Side-chain replacements in a minibinder against NIF3

The target was the bacterial NGG1p interacting factor NIF3: MYLIGCYVPESHLEKVKTALFEKGGGQLGNYDCCAWQTRGTGQFRPLAHSTPFSGETGKIHREDEYKLELICKNDIVGDIIETLIRVHPYETPAYHVIKMETVDIPTSTES

The starting design was an 87-residue minibinder: SLSNMSKEEKQKEILRDVKFLIGQAKKAGEKEALEFFKKLKKAVKNEAENGVLEDFVKELKIRKKKANEQLKKLLRNLIEAVEAYIQ

The two are predicted to dock like this:
Amino acid sequence: MYLIGCYVPESHLEKVKTALFEKGGGQLGNYDCCAWQTRGTGQFRPLAHSTPFSGETGKIHREDEYKLELICKNDIVGDIIETLIRVHPYETPAYHVIKMETVDIPTSTES
Amino acid sequence: SLSNMSKEEKQKEILRDVKFLIGQAKKAGEKEALEFFKKLKKAVKNEAENGVLEDFVKELKIRKKKANEQLKKLLRNLIEAVEAYIQ
């Protein structure tokens, strides 16, 4: 399983979630549409050699946004990321992919 | 794709993109751009005639050519959505 995290403006949060769910993201046992989201403030400062997103270099820009988290199976992670990049309003969205550890819970009464 | 969507779904796509652009224009202090996108939002909500929407498309194409790289994708998508809605 992979944990997918990305940063999405409020205007596009539901569109991004729907697109990722349609690709098989957020499935856990007998549940689908599984996601976690939290509102926050992102920040960045464009460097002199970058194309400024808001047109100003050297100044810290703050953006209200959501961190969206969901899980997916290993074999679909490529399709999930491709879909995220396609539907996200930014040309280069911020995201991360984390491999989840599997934990087996042993029983003392096995026969 | 946009071609397989109902007119109402196309309208929702347009309004989502315009809402984002209004937010960006307000944050940047771009008063002329803010008024333009507010007018586009109203025109789409009120189901303006195709000729009015075609005029907005012409202006959107000019704005896309001048936009920074992060906004060009959204403006391209918005142009396509309005053109599909007119069809």

The site included a helical patch of the target (S11, H12, K15), a loop bearing T51 and F53, a strand bearing H61 and E63, and a helix end and loop running from I85 to T92. The binder met it mainly through helices 1 and 4. All structures and effects described here were computed by structure prediction, not measured. Each candidate carried replacements in the binder and was compared with the reference, the best design up to that point.

The first candidate carried Q24E in helix 1, where the glutamine had rested against target F53. Predicted affinity was higher, and this became the reference. The glutamate kept that contact and added packing and a hydrogen bond with target Y90, which probably outweighed the nearby negative charge of target E63.

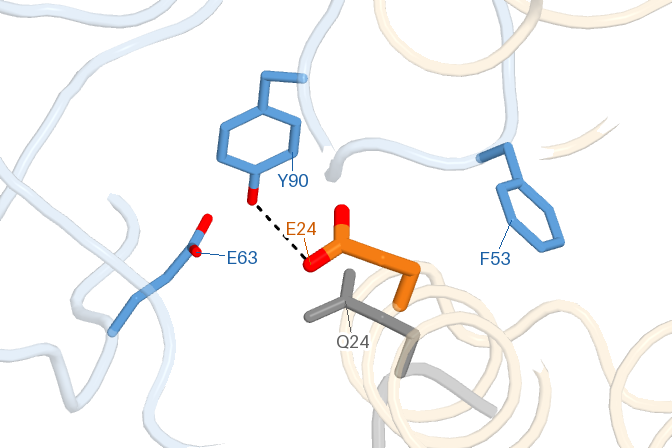
Q24E is shown with the old side chain in gray, the new one in orange, and target F53, E63 and Y90 in blue. These views use one predicted model apiece and draw its polar contacts as dashes; a bond that most other predictions lack is treated as absent in the text.

K27R replaced a helix 1 lysine that formed a salt bridge with target E63. Predicted affinity was essentially unchanged, and the lysine stayed. Arginine made the same bridge, as might be expected of another long, positive side chain.

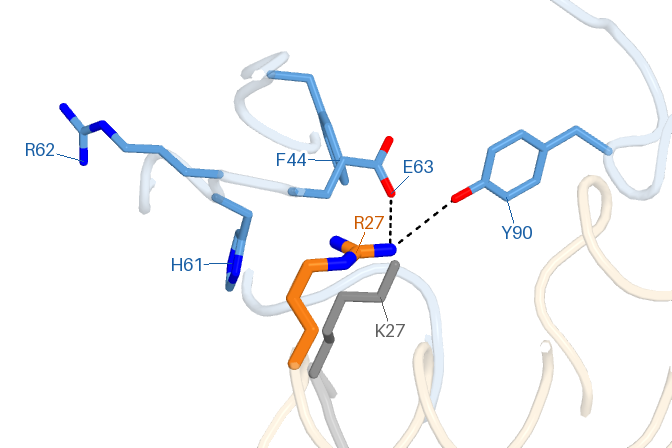
K27R is shown with target H61, R62, E63 and Y90.

N68L altered a binder loop residue that was hydrogen-bonded to target T51. The replacement was computed to be unfavorable. Leucine reached target F44, P46 and P52, but the bond to T51 disappeared, as did that between binder E24 and target Y90. The added nonpolar contact apparently did not repay these losses.

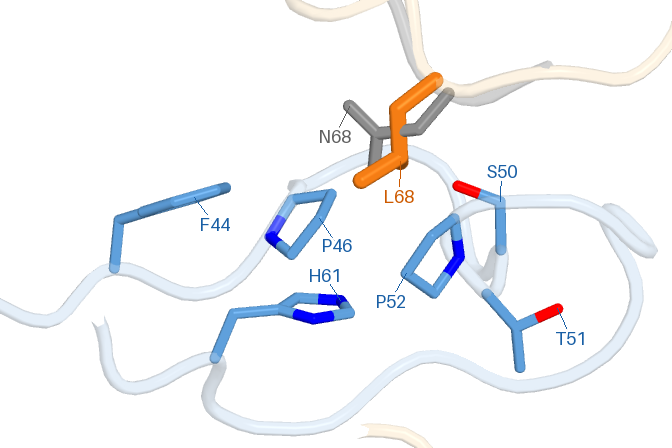
N68L is shown near target F44, P46, T51 and P52, with the old binder laid onto the new pose.

Q70F/K73T changed two helix 4 residues that hydrogen-bonded to the target backbone, Q70 at E91 and T92, and K73 at I85, H88 and Y90. Predicted affinity was far lower, and the binder could not be placed reliably. Loss of those bonds was a plausible cause, although the two replacements could not be judged separately.

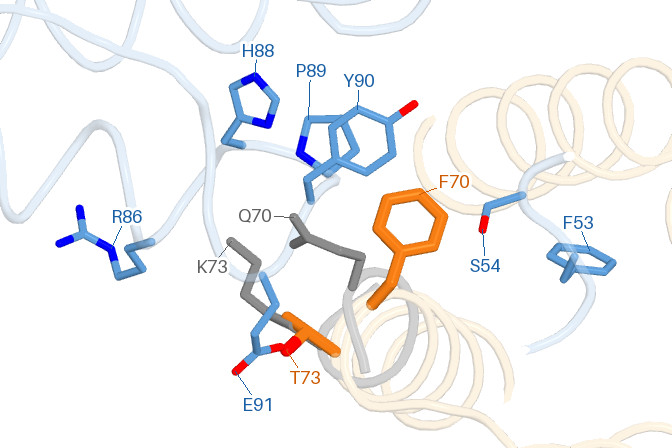
Q70F/K73T is laid onto the reference pose beside target H88, P89, Y90 and E91.

K27S shortened the binder side chain that paired with target E63. This was computed to be favorable, and the candidate became the reference. Serine still touched E63 but made no salt bridge, so the contacts did not explain the gain. A long, flexible side chain may have cost more to confine here than its charge returned.

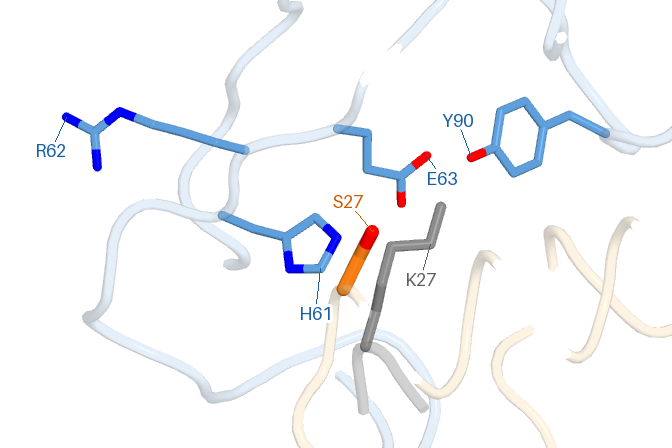
K27S is shown with target H61, R62, E63 and Y90.

F20V/A28T changed helix 1, where F20 lay against target P9, H12, P89 and Y90, and A28 against target S54. The pair lowered predicted affinity. Valine reached only P9 and Y90, while threonine touched target H61. The smaller valine probably covered this cluster of rings less well, but A28T may also have contributed.

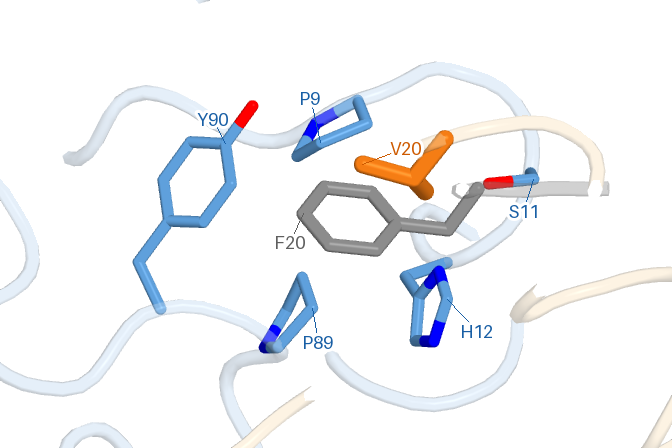
F20V is shown among target P9, H12, P89 and Y90.

R16I replaced a helix 1 arginine that stretched across target S11, H12 and K15. Predicted affinity was lower. Isoleucine touched only H12, suggesting that the arginine's reach or polar tip was worth more than relief from the like charge of K15.

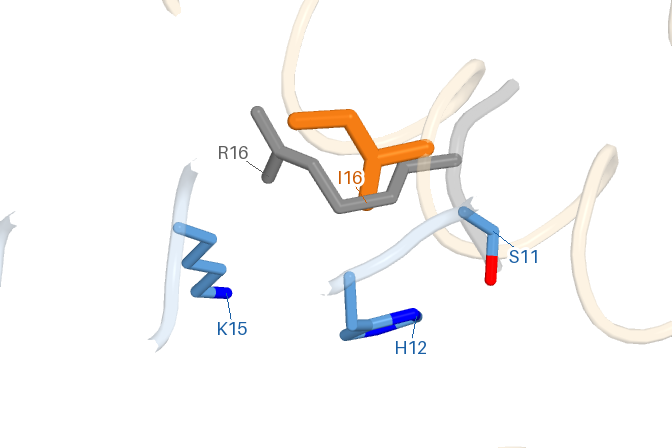
R16I is shown with target S11, H12 and K15.

E24M exchanged the binder glutamate that contacted target F53 and hydrogen-bonded to target Y90. The exchange was computed to be unfavorable. Methionine touched target P52, F53, E63 and Y90 but lost the hydrogen bond, which seemed to matter more than broader packing.

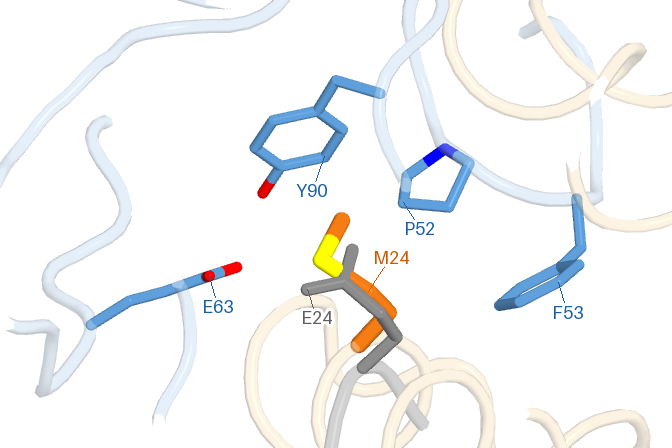
E24M is shown with target P52, F53, E63 and Y90.

R76P replaced a helix 4 arginine that only grazed target E91. Predicted affinity fell sharply, and no dependable pose emerged. Proline lacks the amide hydrogen needed within a helix, so it probably distorted the segment carrying binder Q70 and K73.

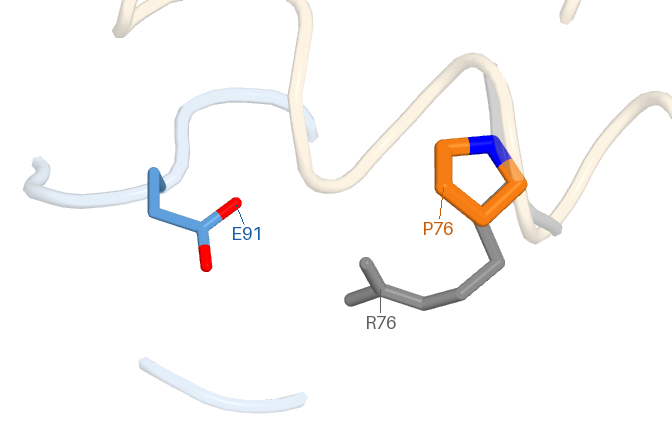
R76P is laid onto the reference pose near target E91.

F37K/L71M changed residues in helices 2 and 4 that both leaned on target F53. The pair was computed to be strongly unfavorable, and the binder's placement became uncertain. A charge at position 37 may have disturbed nonpolar packing, though the methionine's share was unknown.

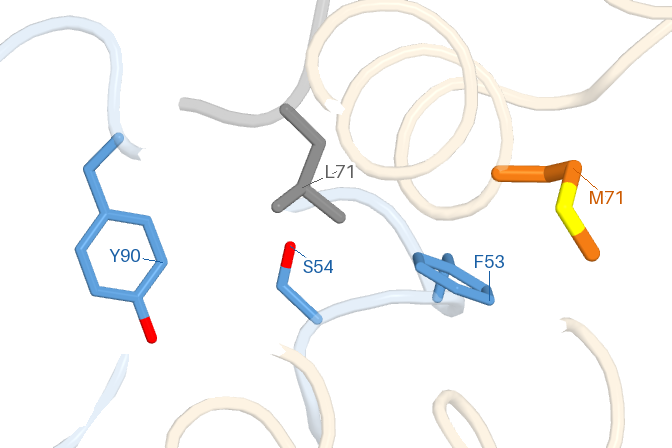
L71M is laid onto the reference pose near target F53, S54 and Y90.

R16I/N68H replaced the arginine lying across target S11, H12 and K15 together with the loop asparagine touching target T51. Predicted affinity was higher, and both replacements entered the reference. Isoleucine again touched only H12, while histidine hydrogen-bonded to the T51 backbone and packed against target P52 and F53. Because R16I alone had been unfavorable in the same background, the gain pointed to N68H. Unlike leucine, its ring could offer a polar group as well as a packing surface.

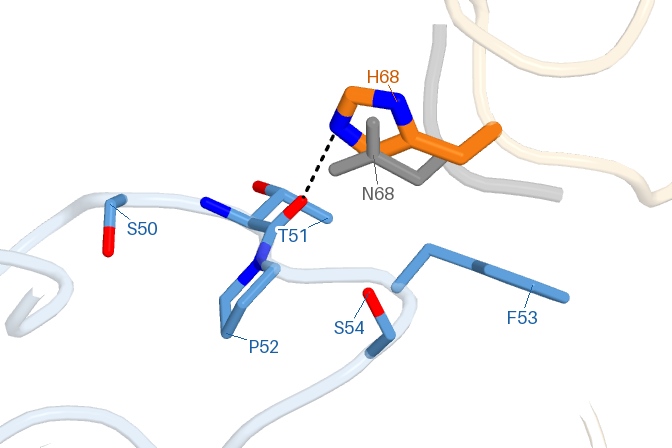
N68H is shown with target T51, P52 and F53.

E24Y/K73N altered the binder's hydrogen-bonding partners for target Y90 and for the target backbone at I85, H88 and Y90. Predicted affinity was much lower. Tyrosine spread over target F44, P52, F53, H61 and Y90 without the glutamate's hydrogen bond, while asparagine bonded to the target backbone at I85, R86 and H88. The lost bond at position 24 recalled E24M, but removal of the lysine's charge could also have mattered.

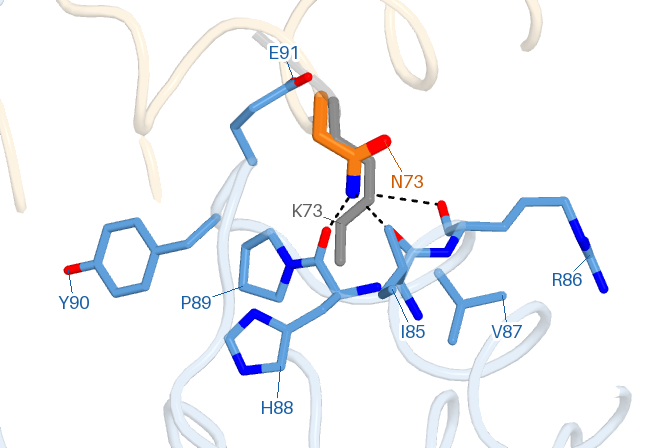
K73N is shown beside target I85 through E91, with the old binder laid onto the new pose.

L75F enlarged a helix 4 residue that had no consistent contact with the target. The replacement was computed to be about neutral, and the reference stood. Phenylalanine likewise found no steady partner on the target.

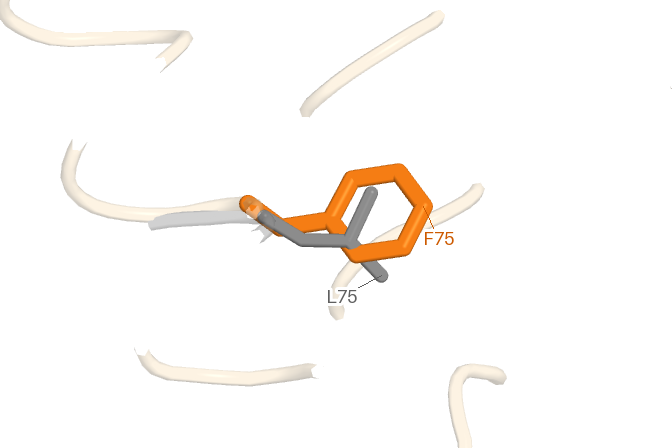
L75F is shown with no target residue close enough to draw.

L74G/L75F combined that replacement with removal of the neighboring side chain, which rested on target P89. The pair was computed to be favorable and was carried forward. Glycine scarcely reached P89 and F75 stayed out of the interface, but binder K73 traded a backbone bond at target Y90 for one at R86, and binder R76 gained a salt bridge with target E91. Since L75F alone had been neutral, L74G seemed responsible, possibly with help from F75. Less bulk may have let helix 4 settle differently against the target loop.

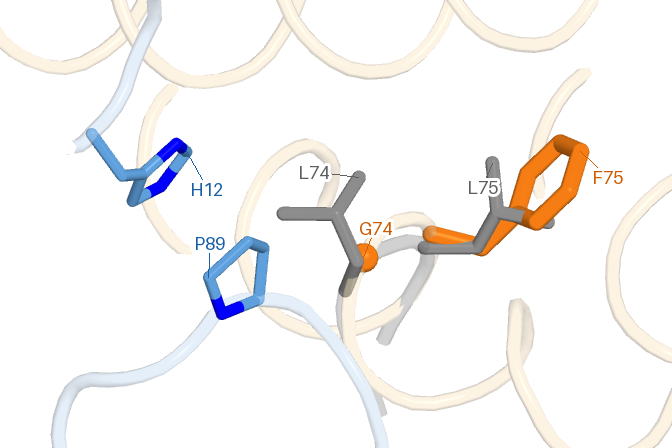
L74G/L75F is shown with target H12 and P89.

K19D/S27G changed helix 1, where K19 contacted target S11 and S27 now only brushed target H61 and E63. Predicted affinity stayed about level, and neither replacement was kept. Aspartate barely reached S11, glycine barely reached H61, and binder D17 lost its hydrogen bond to target H12. These contacts may have contributed little, or opposing effects may have cancelled.

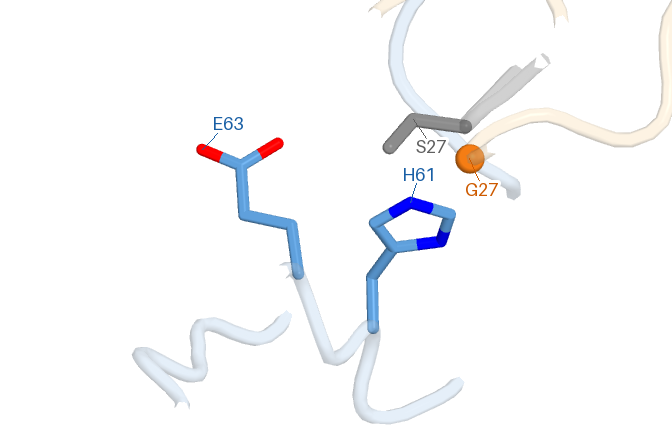
S27G is shown with target H61 and E63.

S27K/L71K replaced the same lightly engaged serine and the helix 4 leucine on target F53. The result was computed to be unfavorable. K27 regained its salt bridge with target E63 and hydrogen-bonded to target Y90, and K71 still touched F53, but binder Q70 lost its backbone-to-backbone bond with target E91. Either lysine could have been responsible, since serine had already outperformed lysine at 27, and position 71 now placed a charge in a nonpolar contact.

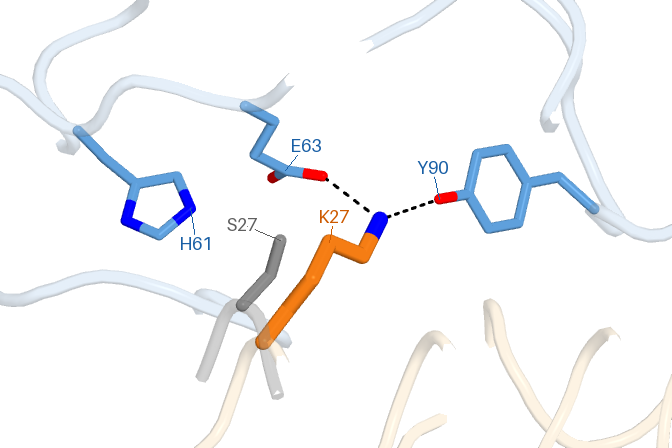
S27K is shown with target H61, E63 and Y90.

I16Q replaced the binder isoleucine that touched target H12. Predicted affinity was lower, although glutamine contacted target H12 and K15 and hydrogen-bonded to the backbone of target S11. The contacts did not account for this result.

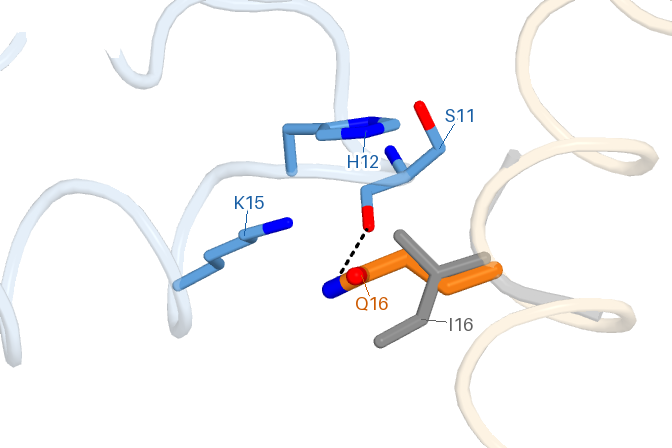
I16Q is shown with target S11, H12 and K15.

The best design of the series carried R16I/Q24E/K27S/N68H/L74G/L75F. Its interface was modelled with confidence, and its predicted affinity was far higher than that of the start.

Its sequence was: SLSNMSKEEKQKEILIDVKFLIGEAKSAGEKEALEFFKKLKKAVKNEAENGVLEDFVKELKIRKKKAHEQLKKGFRNLIEAVEAYIQ

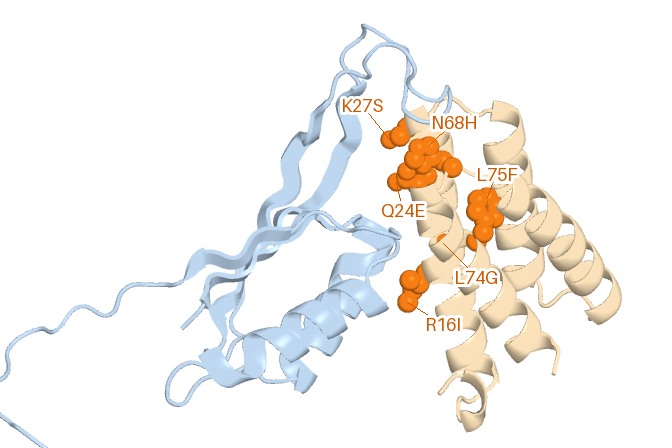
The final complex is shown with the target in pale blue, the binder in pale orange, and the side chains that differ from the start as orange spheres.

On binder helix 1, the predictions favored a hydrogen-bonding glutamate at 24 facing target Y90, and a small residue at 27 over a long, positive one. The best design also retained the aromatic F20 against target P9, H12, P89 and Y90, while binder E13 and D17 made polar contacts with target K15 and H12. At position 16, arginine outranked isoleucine and isoleucine outranked glutamine in separate comparisons, so I16 was better regarded as tolerated than as preferred. In the binder loop, the predictions favored histidine at 68, which ended up against target F53 alongside binder A28 and L71.

On helix 4, the favored arrangement kept Q70 and K73 hydrogen-bonded to the target backbone between I85 and T92, with glycine at 74 beside F75, and R76 paired with target E91. The predictions argued against proline at 76 and against trading hydrogen bonds for nonpolar contact at 24 or 68. Less certainly, because these changes were tested only in pairs, they also argued against shrinking F20, replacing Q70 or K73, and placing lysine against target F53.